# Side-chain requirements of a minibinder for the AruR response regulatory domain

A surface that places hydrophobic side chains beside clustered charges poses a double problem: a binder must cover the former while compensating the latter for the water they lose. The target here, the response regulatory domain of the transcriptional regulatory protein AruR from Pseudomonas aeruginosa, presented such a surface to a 68-residue minibinder. All structures and binding outcomes below were predicted computationally, and none was measured.

Target sequence: RVLVVDDDPVIRELLQAYLGEEGYDVLCAGNAEQAEACLAECAHLGQPVELVLLDIRLPGKDGLTLTRELRVRSEVGIILITGRNDEIDRIVGLECGADDYVIKPLNPRELVSRAKNLI

Starting binder sequence: SPEDYKYVDEDDPDYLEKRAARDAFIEALREKRRNGEPFTEEEKETLYRYFGGNYELFMTFLRSIQNQ

In the starting model, the binder's N-terminal loop lay against target Arg57, Arg84, Lys104 and Pro105. Its first helix faced target Asp7, Asp8, Val10 and Glu13, while its second and third helices met the target helix spanning Val10 to Glu21.

## 1. R30K

Relative to the starting design, R30K made the predicted interaction with the target weaker. Lys30, in the binder's first helix, kept the salt bridge that arginine had formed with target Glu13, but binder Ser64 lost its hydrogen bond to that glutamate. Arginine's longer reach and planar guanidinium may have positioned Glu13 better.

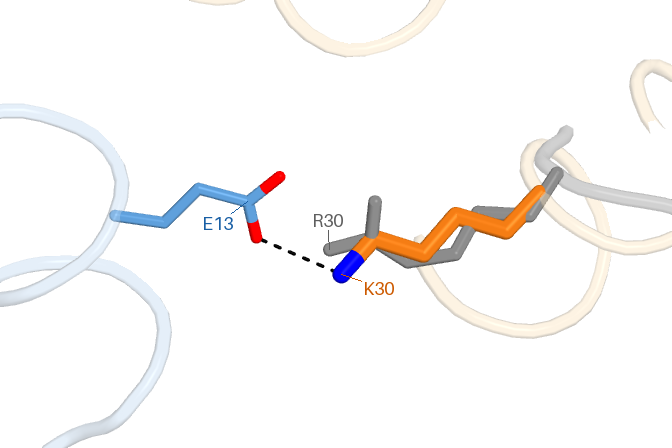
R30K is shown beside target Glu13, with the old side chain in gray, the new one in orange and the target residue in blue. In every panel, a dashed line is a polar contact in that particular model; the text goes by what most predictions agree on, which may be fewer bonds.

## 2. R19K, R30H and F51H

With R19K, R30H and F51H in place, the binder was predicted to fall far short of the starting design. Binder Arg19 had formed a salt bridge and a backbone hydrogen bond with target Asp7, Arg30 had paired with target Glu13, and Phe51 had covered target Val10 and Leu14. No reliable complex emerged, and the loss could not be assigned to any one mutation.

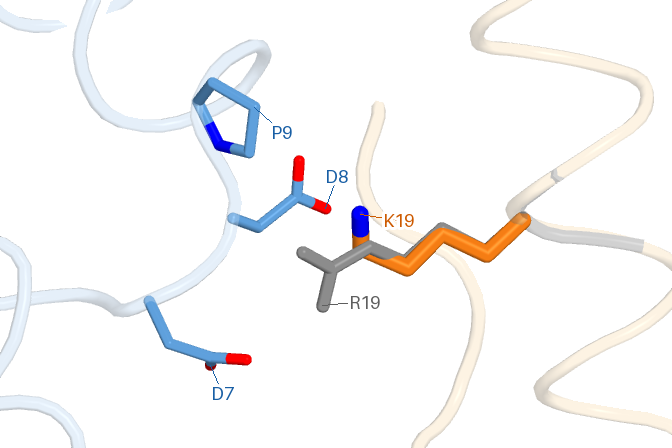
R19K is shown near target Asp7, Asp8 and Pro9, with the variant superimposed on the earlier pose.

## 3. F61K

Relative to the starting design, F61K seemed to strongly disfavor complex formation in the prediction. Phe61, in the binder's third helix, had rested against target Val10, Glu13 and Leu14, whereas the lysine variant could not be placed with confidence. Burying a charge on this largely nonpolar patch was probably costly.

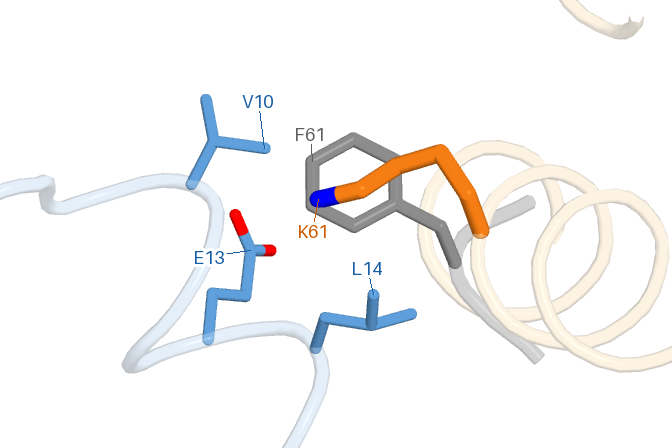
F61K is shown with target Val10, Glu13 and Leu14.

## 4. L57F

L57F made the predicted interaction stronger than that of the starting design and was carried forward. Leu57, in the binder's third helix, had touched target Leu14 and Pro108; phenylalanine also reached Leu15, Tyr18, Leu106 and Asn107. The ring probably filled a hydrophobic recess more completely. Nearby, binder Asn54 gained contact with target Pro108 and binder Thr60 a hydrogen bond to target Glu21, although binder Glu56 lost its hydrogen bond to target Tyr18.

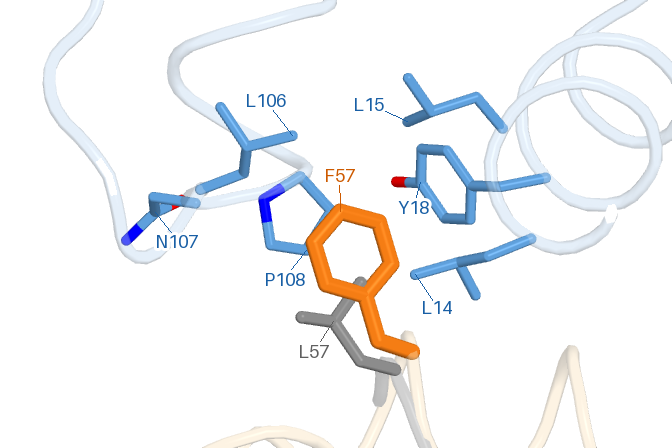
L57F is shown among target Leu14, Leu15, Tyr18, Leu106, Asn107 and Pro108.

## 5. N54L, T60H and R63N

With N54L, T60H and R63N, the binder was predicted to underperform the best design so far by a wide margin. Binder Asn54 had touched target Pro108, Thr60 had lain against target Leu14, Ala17 and Tyr18, and Arg63 had paired with target Glu21. The variant had no dependable binding mode. Crowding by histidine or loss of the salt bridge may have contributed, but neither was isolated.

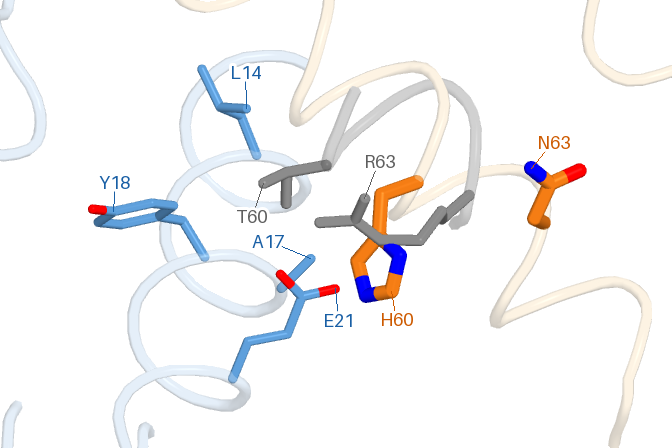
T60H and R63N are overlaid on the earlier pose beside target Leu14, Ala17, Tyr18 and Glu21.

## 6. E3P

Relative to the best design so far, E3P was predicted to disfavor complex formation. Neither glutamate nor proline at this position in the binder's N-terminal loop made a persistent contact with the target, so the contacts did not explain the result.

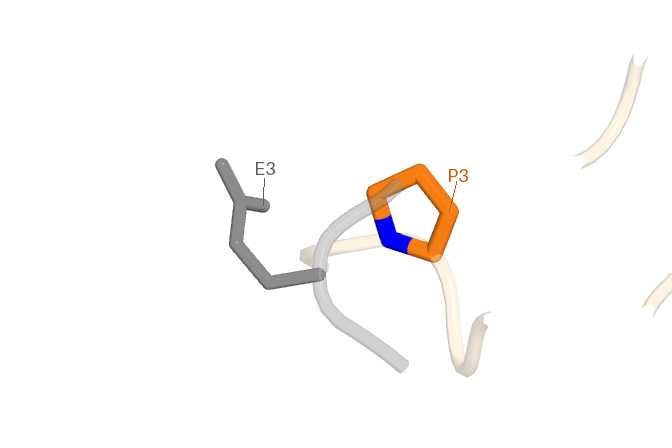
E3P is shown with the old binder superimposed on the new pose and no target residue close enough to draw.

## 7. E10D, N54G and F61P

Together, E10D, N54G and F61P made the predicted interaction far weaker than that of the best design so far. Binder Glu10 had paired with target Lys104, Asn54 had touched target Pro108, and Phe61 had covered target Val10 and Leu14. No convincing complex remained. Proline could have both vacated that patch and distorted the third helix, although the three effects were inseparable.

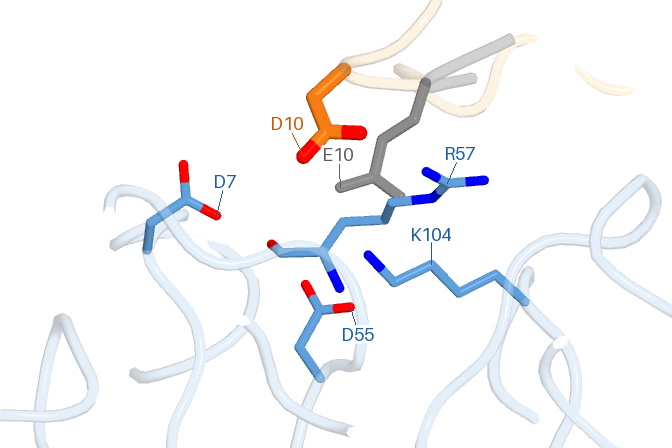
E10D is shown with target Asp7, Asp55, Arg57 and Lys104.

## 8. R22H

With R22H in place, predicted binding fell far below that of the best design so far. Arg22, in the binder's first helix, had formed a salt bridge with target Asp8 and leaned on Val10. The variant's placement was uncertain, plausibly because histidine is shorter and mostly uncharged.

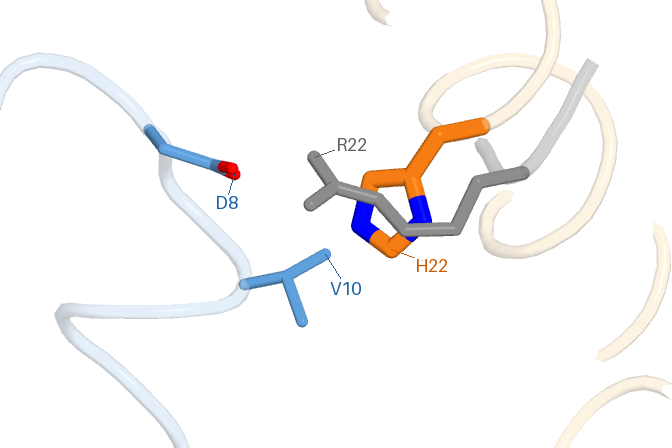
R22H is shown beside target Asp8 and Val10.

## 9. F61H

Compared with the best design so far, F61H strongly disfavored the modelled complex. The packing of binder Phe61 against target Val10, Glu13 and Leu14 gave way to an ill-defined arrangement. An aromatic ring alone was apparently insufficient, imidazole being smaller and more polar than phenyl.

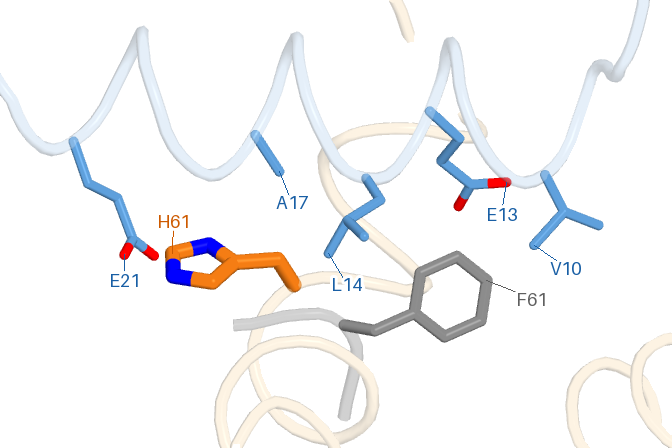
F61H is overlaid on the earlier pose near target Val10, Glu13, Leu14, Ala17 and Glu21.

## 10. T60A

Relative to the best design so far, T60A strengthened the predicted interaction, and it was retained alongside L57F. Ala60, in the binder's third helix, still touched target Ala17 and Tyr18 but gave up threonine's contact with Leu14 and hydrogen bond to Glu21. These losses did not explain the gain; alanine's small size and high helix propensity may have helped the helices fit together.

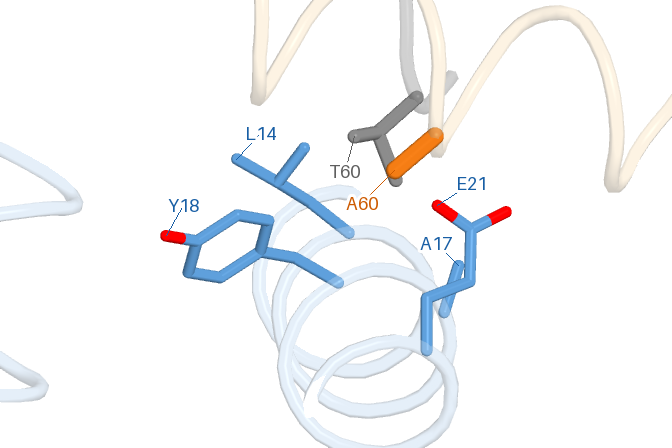
T60A is shown with target Leu14, Ala17, Tyr18 and Glu21.

## 11. R22H

With R22H introduced into the binder now carrying T60A, predicted binding was far poorer than for the best design so far. Replacing binder Arg22, the partner of target Asp8 and Val10, again left no trustworthy complex. The change in the third helix evidently did not compensate.

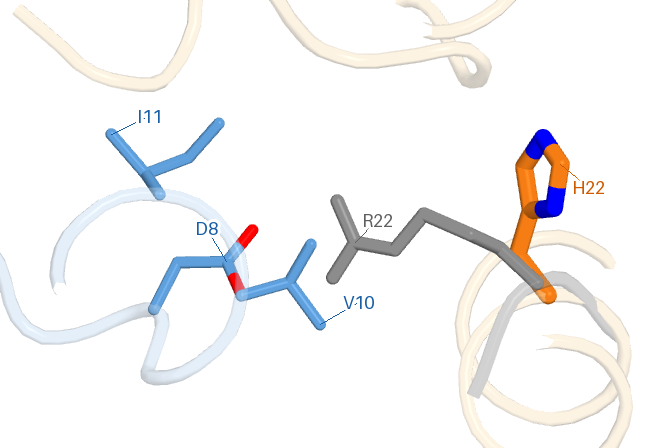
R22H is superimposed on the earlier pose beside target Asp8, Val10 and Ile11.

## 12. E56W

Relative to the best design so far, E56W was predicted to disfavor association. Glu56, in the binder's third helix, had touched target Tyr18 and Pro108 and formed a salt bridge with Arg109. Tryptophan lay against the same residues without the charge pairing, which suggested that the carboxylate was worth more than added bulk.

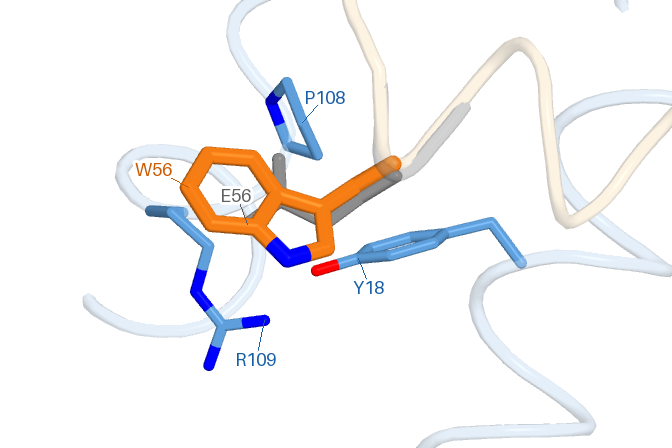
E56W is shown with target Tyr18, Pro108 and Arg109.

## 13. Y5K, F51M and S64N

Y5K, F51M and S64N made the predicted interaction stronger than that of the best design so far, and all were carried forward. Binder Ser64 had only grazed target Glu13 and Ala17, whereas asparagine hydrogen-bonded to the former and packed against the latter. In the binder's second helix, Met51 kept phenylalanine's contact with target Leu14 but not Val10. Binder position 5 made no lasting contact in either form. The new hydrogen bond was a plausible contributor, but no mutation was tested alone.

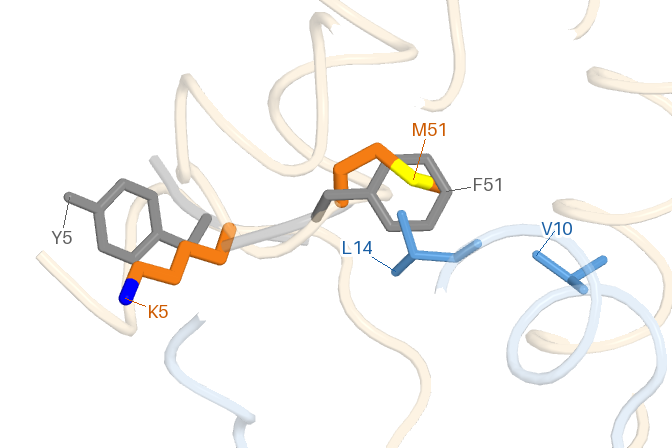
F51M and Y5K are shown, with target Val10 and Leu14 drawn.

## 14. R22N

With R22N in place, the binder was predicted to greatly underperform the best design so far. Binder Arg22 had engaged target Asp8 and Val10, and the asparagine variant found no well-defined position. Like histidine, this short, neutral residue probably lacked the necessary charge and reach.

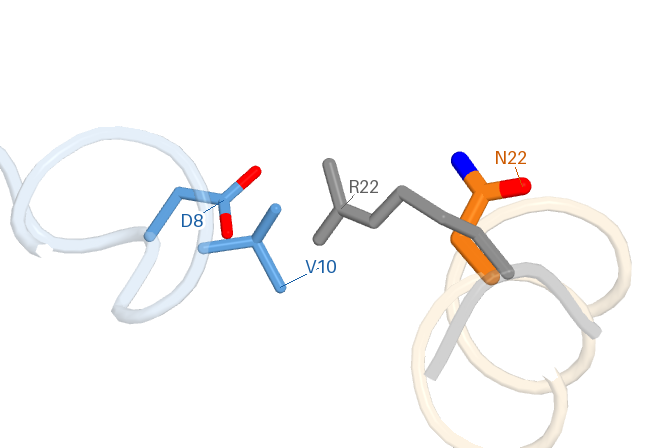
R22N is overlaid on the earlier pose near target Asp8 and Val10.

## 15. R33K

Relative to the best design so far, R33K seemed to leave predicted complex formation about the same, and it was not adopted. Neither residue at this site in the binder's first helix contacted the target consistently, and the exchange preserved the charge.

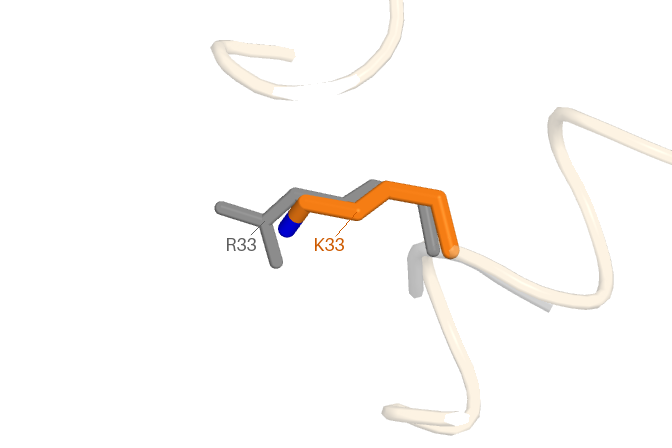
R33K is shown with no target residue near enough to draw.

## 16. F57K

F57K made the predicted interaction much weaker than that of the best design so far. Binder Phe57 had nestled between target Leu14, Leu15 and Tyr18 and the Leu106 to Pro108 segment; with lysine, the complex could not be modelled reliably. A recess that accepted leucine and preferred phenylalanine was probably too nonpolar for an ammonium group.

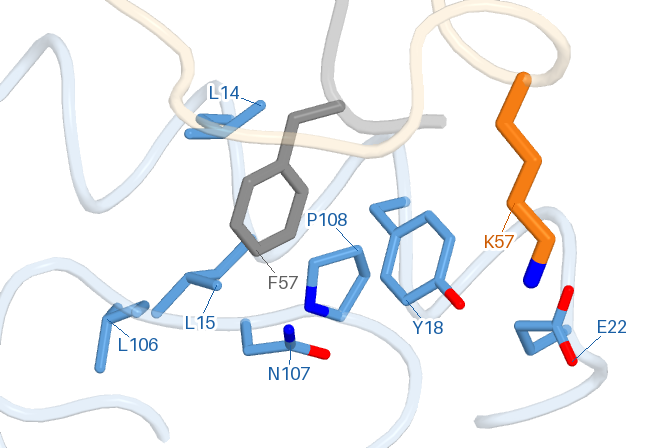
F57K is overlaid on the earlier pose among target residues including Leu14, Leu15, Tyr18, Leu106 and Pro108.

## 17. D11W

With D11W, the binder was predicted to underperform the best design so far. Asp11, in the binder's N-terminal loop, had formed a salt bridge with target Arg57 and a hydrogen bond with Asn85. Tryptophan found no stable partner, and binder Tyr7 lost its packing against target Pro105. This polar edge apparently suited a small acidic residue better.

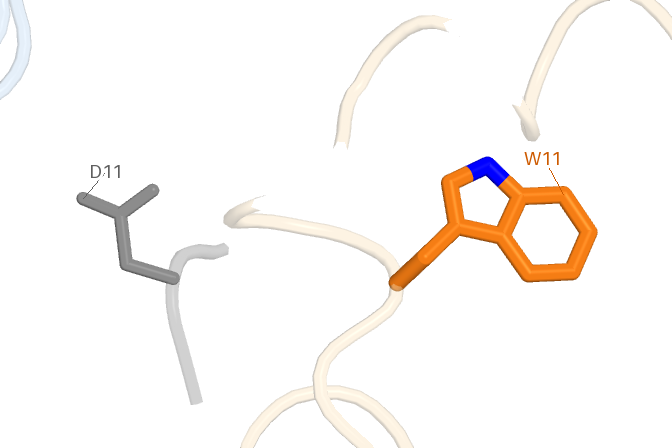
D11W is shown with the old binder laid onto the new pose and no target residue within drawing range.

## 18. F61W

Relative to the best design so far, F61W was predicted to strongly disfavor complex formation. Binder Trp61 still touched target Glu13 and Leu14 but lost Val10. Together with the lysine and histidine results, this suggested that the patch required both the hydrophobicity and the dimensions of a phenyl ring.

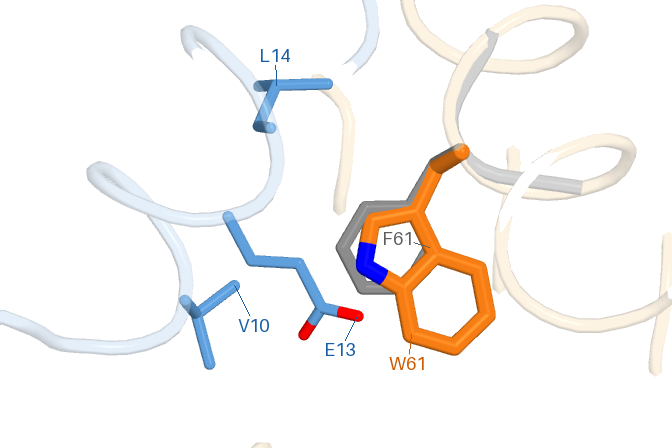
F61W is shown against target Val10, Glu13 and Leu14.

## 19. R30W

R30W made the predicted interaction far weaker than that of the best design so far. Binder Trp30 touched and hydrogen-bonded to target Glu13, but arginine's salt bridge was gone, as was a hydrogen bond from binder Gln68 to the same glutamate. Because lysine had also fallen short, both charge and guanidinium geometry probably mattered.

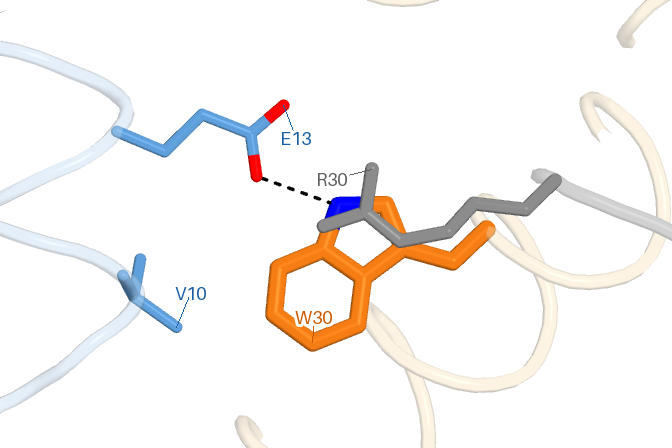
R30W is shown with target Val10 and Glu13.

## The final design and the target's preferences

Design 13 was the best overall, carrying Y5K, F51M, L57F, T60A and S64N. It was predicted to bind far better than the starting design, and its interface was modelled with confidence.

Final binder sequence: SPEDKKYVDEDDPDYLEKRAARDAFIEALREKRRNGEPFTEEEKETLYRYMGGNYEFFMAFLRNIQNQ

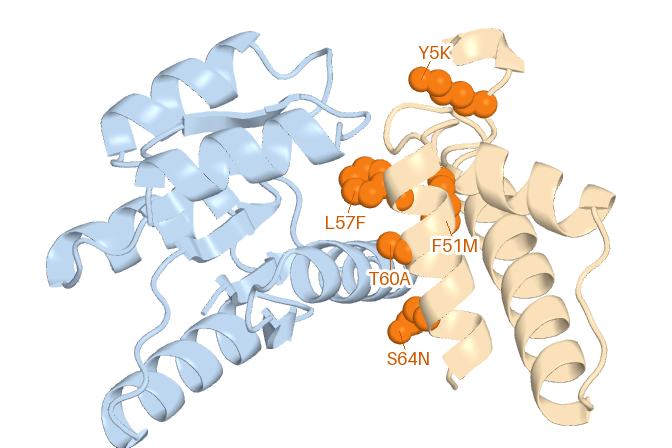
The final complex is shown with the target in pale blue, the binder in pale orange and the side chains that differ from the start as orange spheres.

The predictions favored a closely fitted hydrophobic center on the binder's third helix: Phe57 in the recess between target Leu14, Tyr18 and Pro108, Phe61 over target Val10 and Leu14, and a small Ala60 against target Ala17 and Tyr18. Binder Met51 and Asn64 were favored only as part of a group with Lys5.

Around that center, the predictions favored complementary charges: binder Arg22 for target Asp8, Arg30 for target Glu13, Glu56 for target Arg109 and Asp11 for target Arg57. Binder Glu10, Arg19 and Arg63 also formed modelled salt bridges, although none was mutated alone.

The changes to avoid in the binder, according to the predictions, were lysine at position 57 or 61, a more polar or larger ring at 61, shorter replacements for Arg22 or Arg30, and tryptophan in place of the salt-bridging residues at 11, 30 and 56.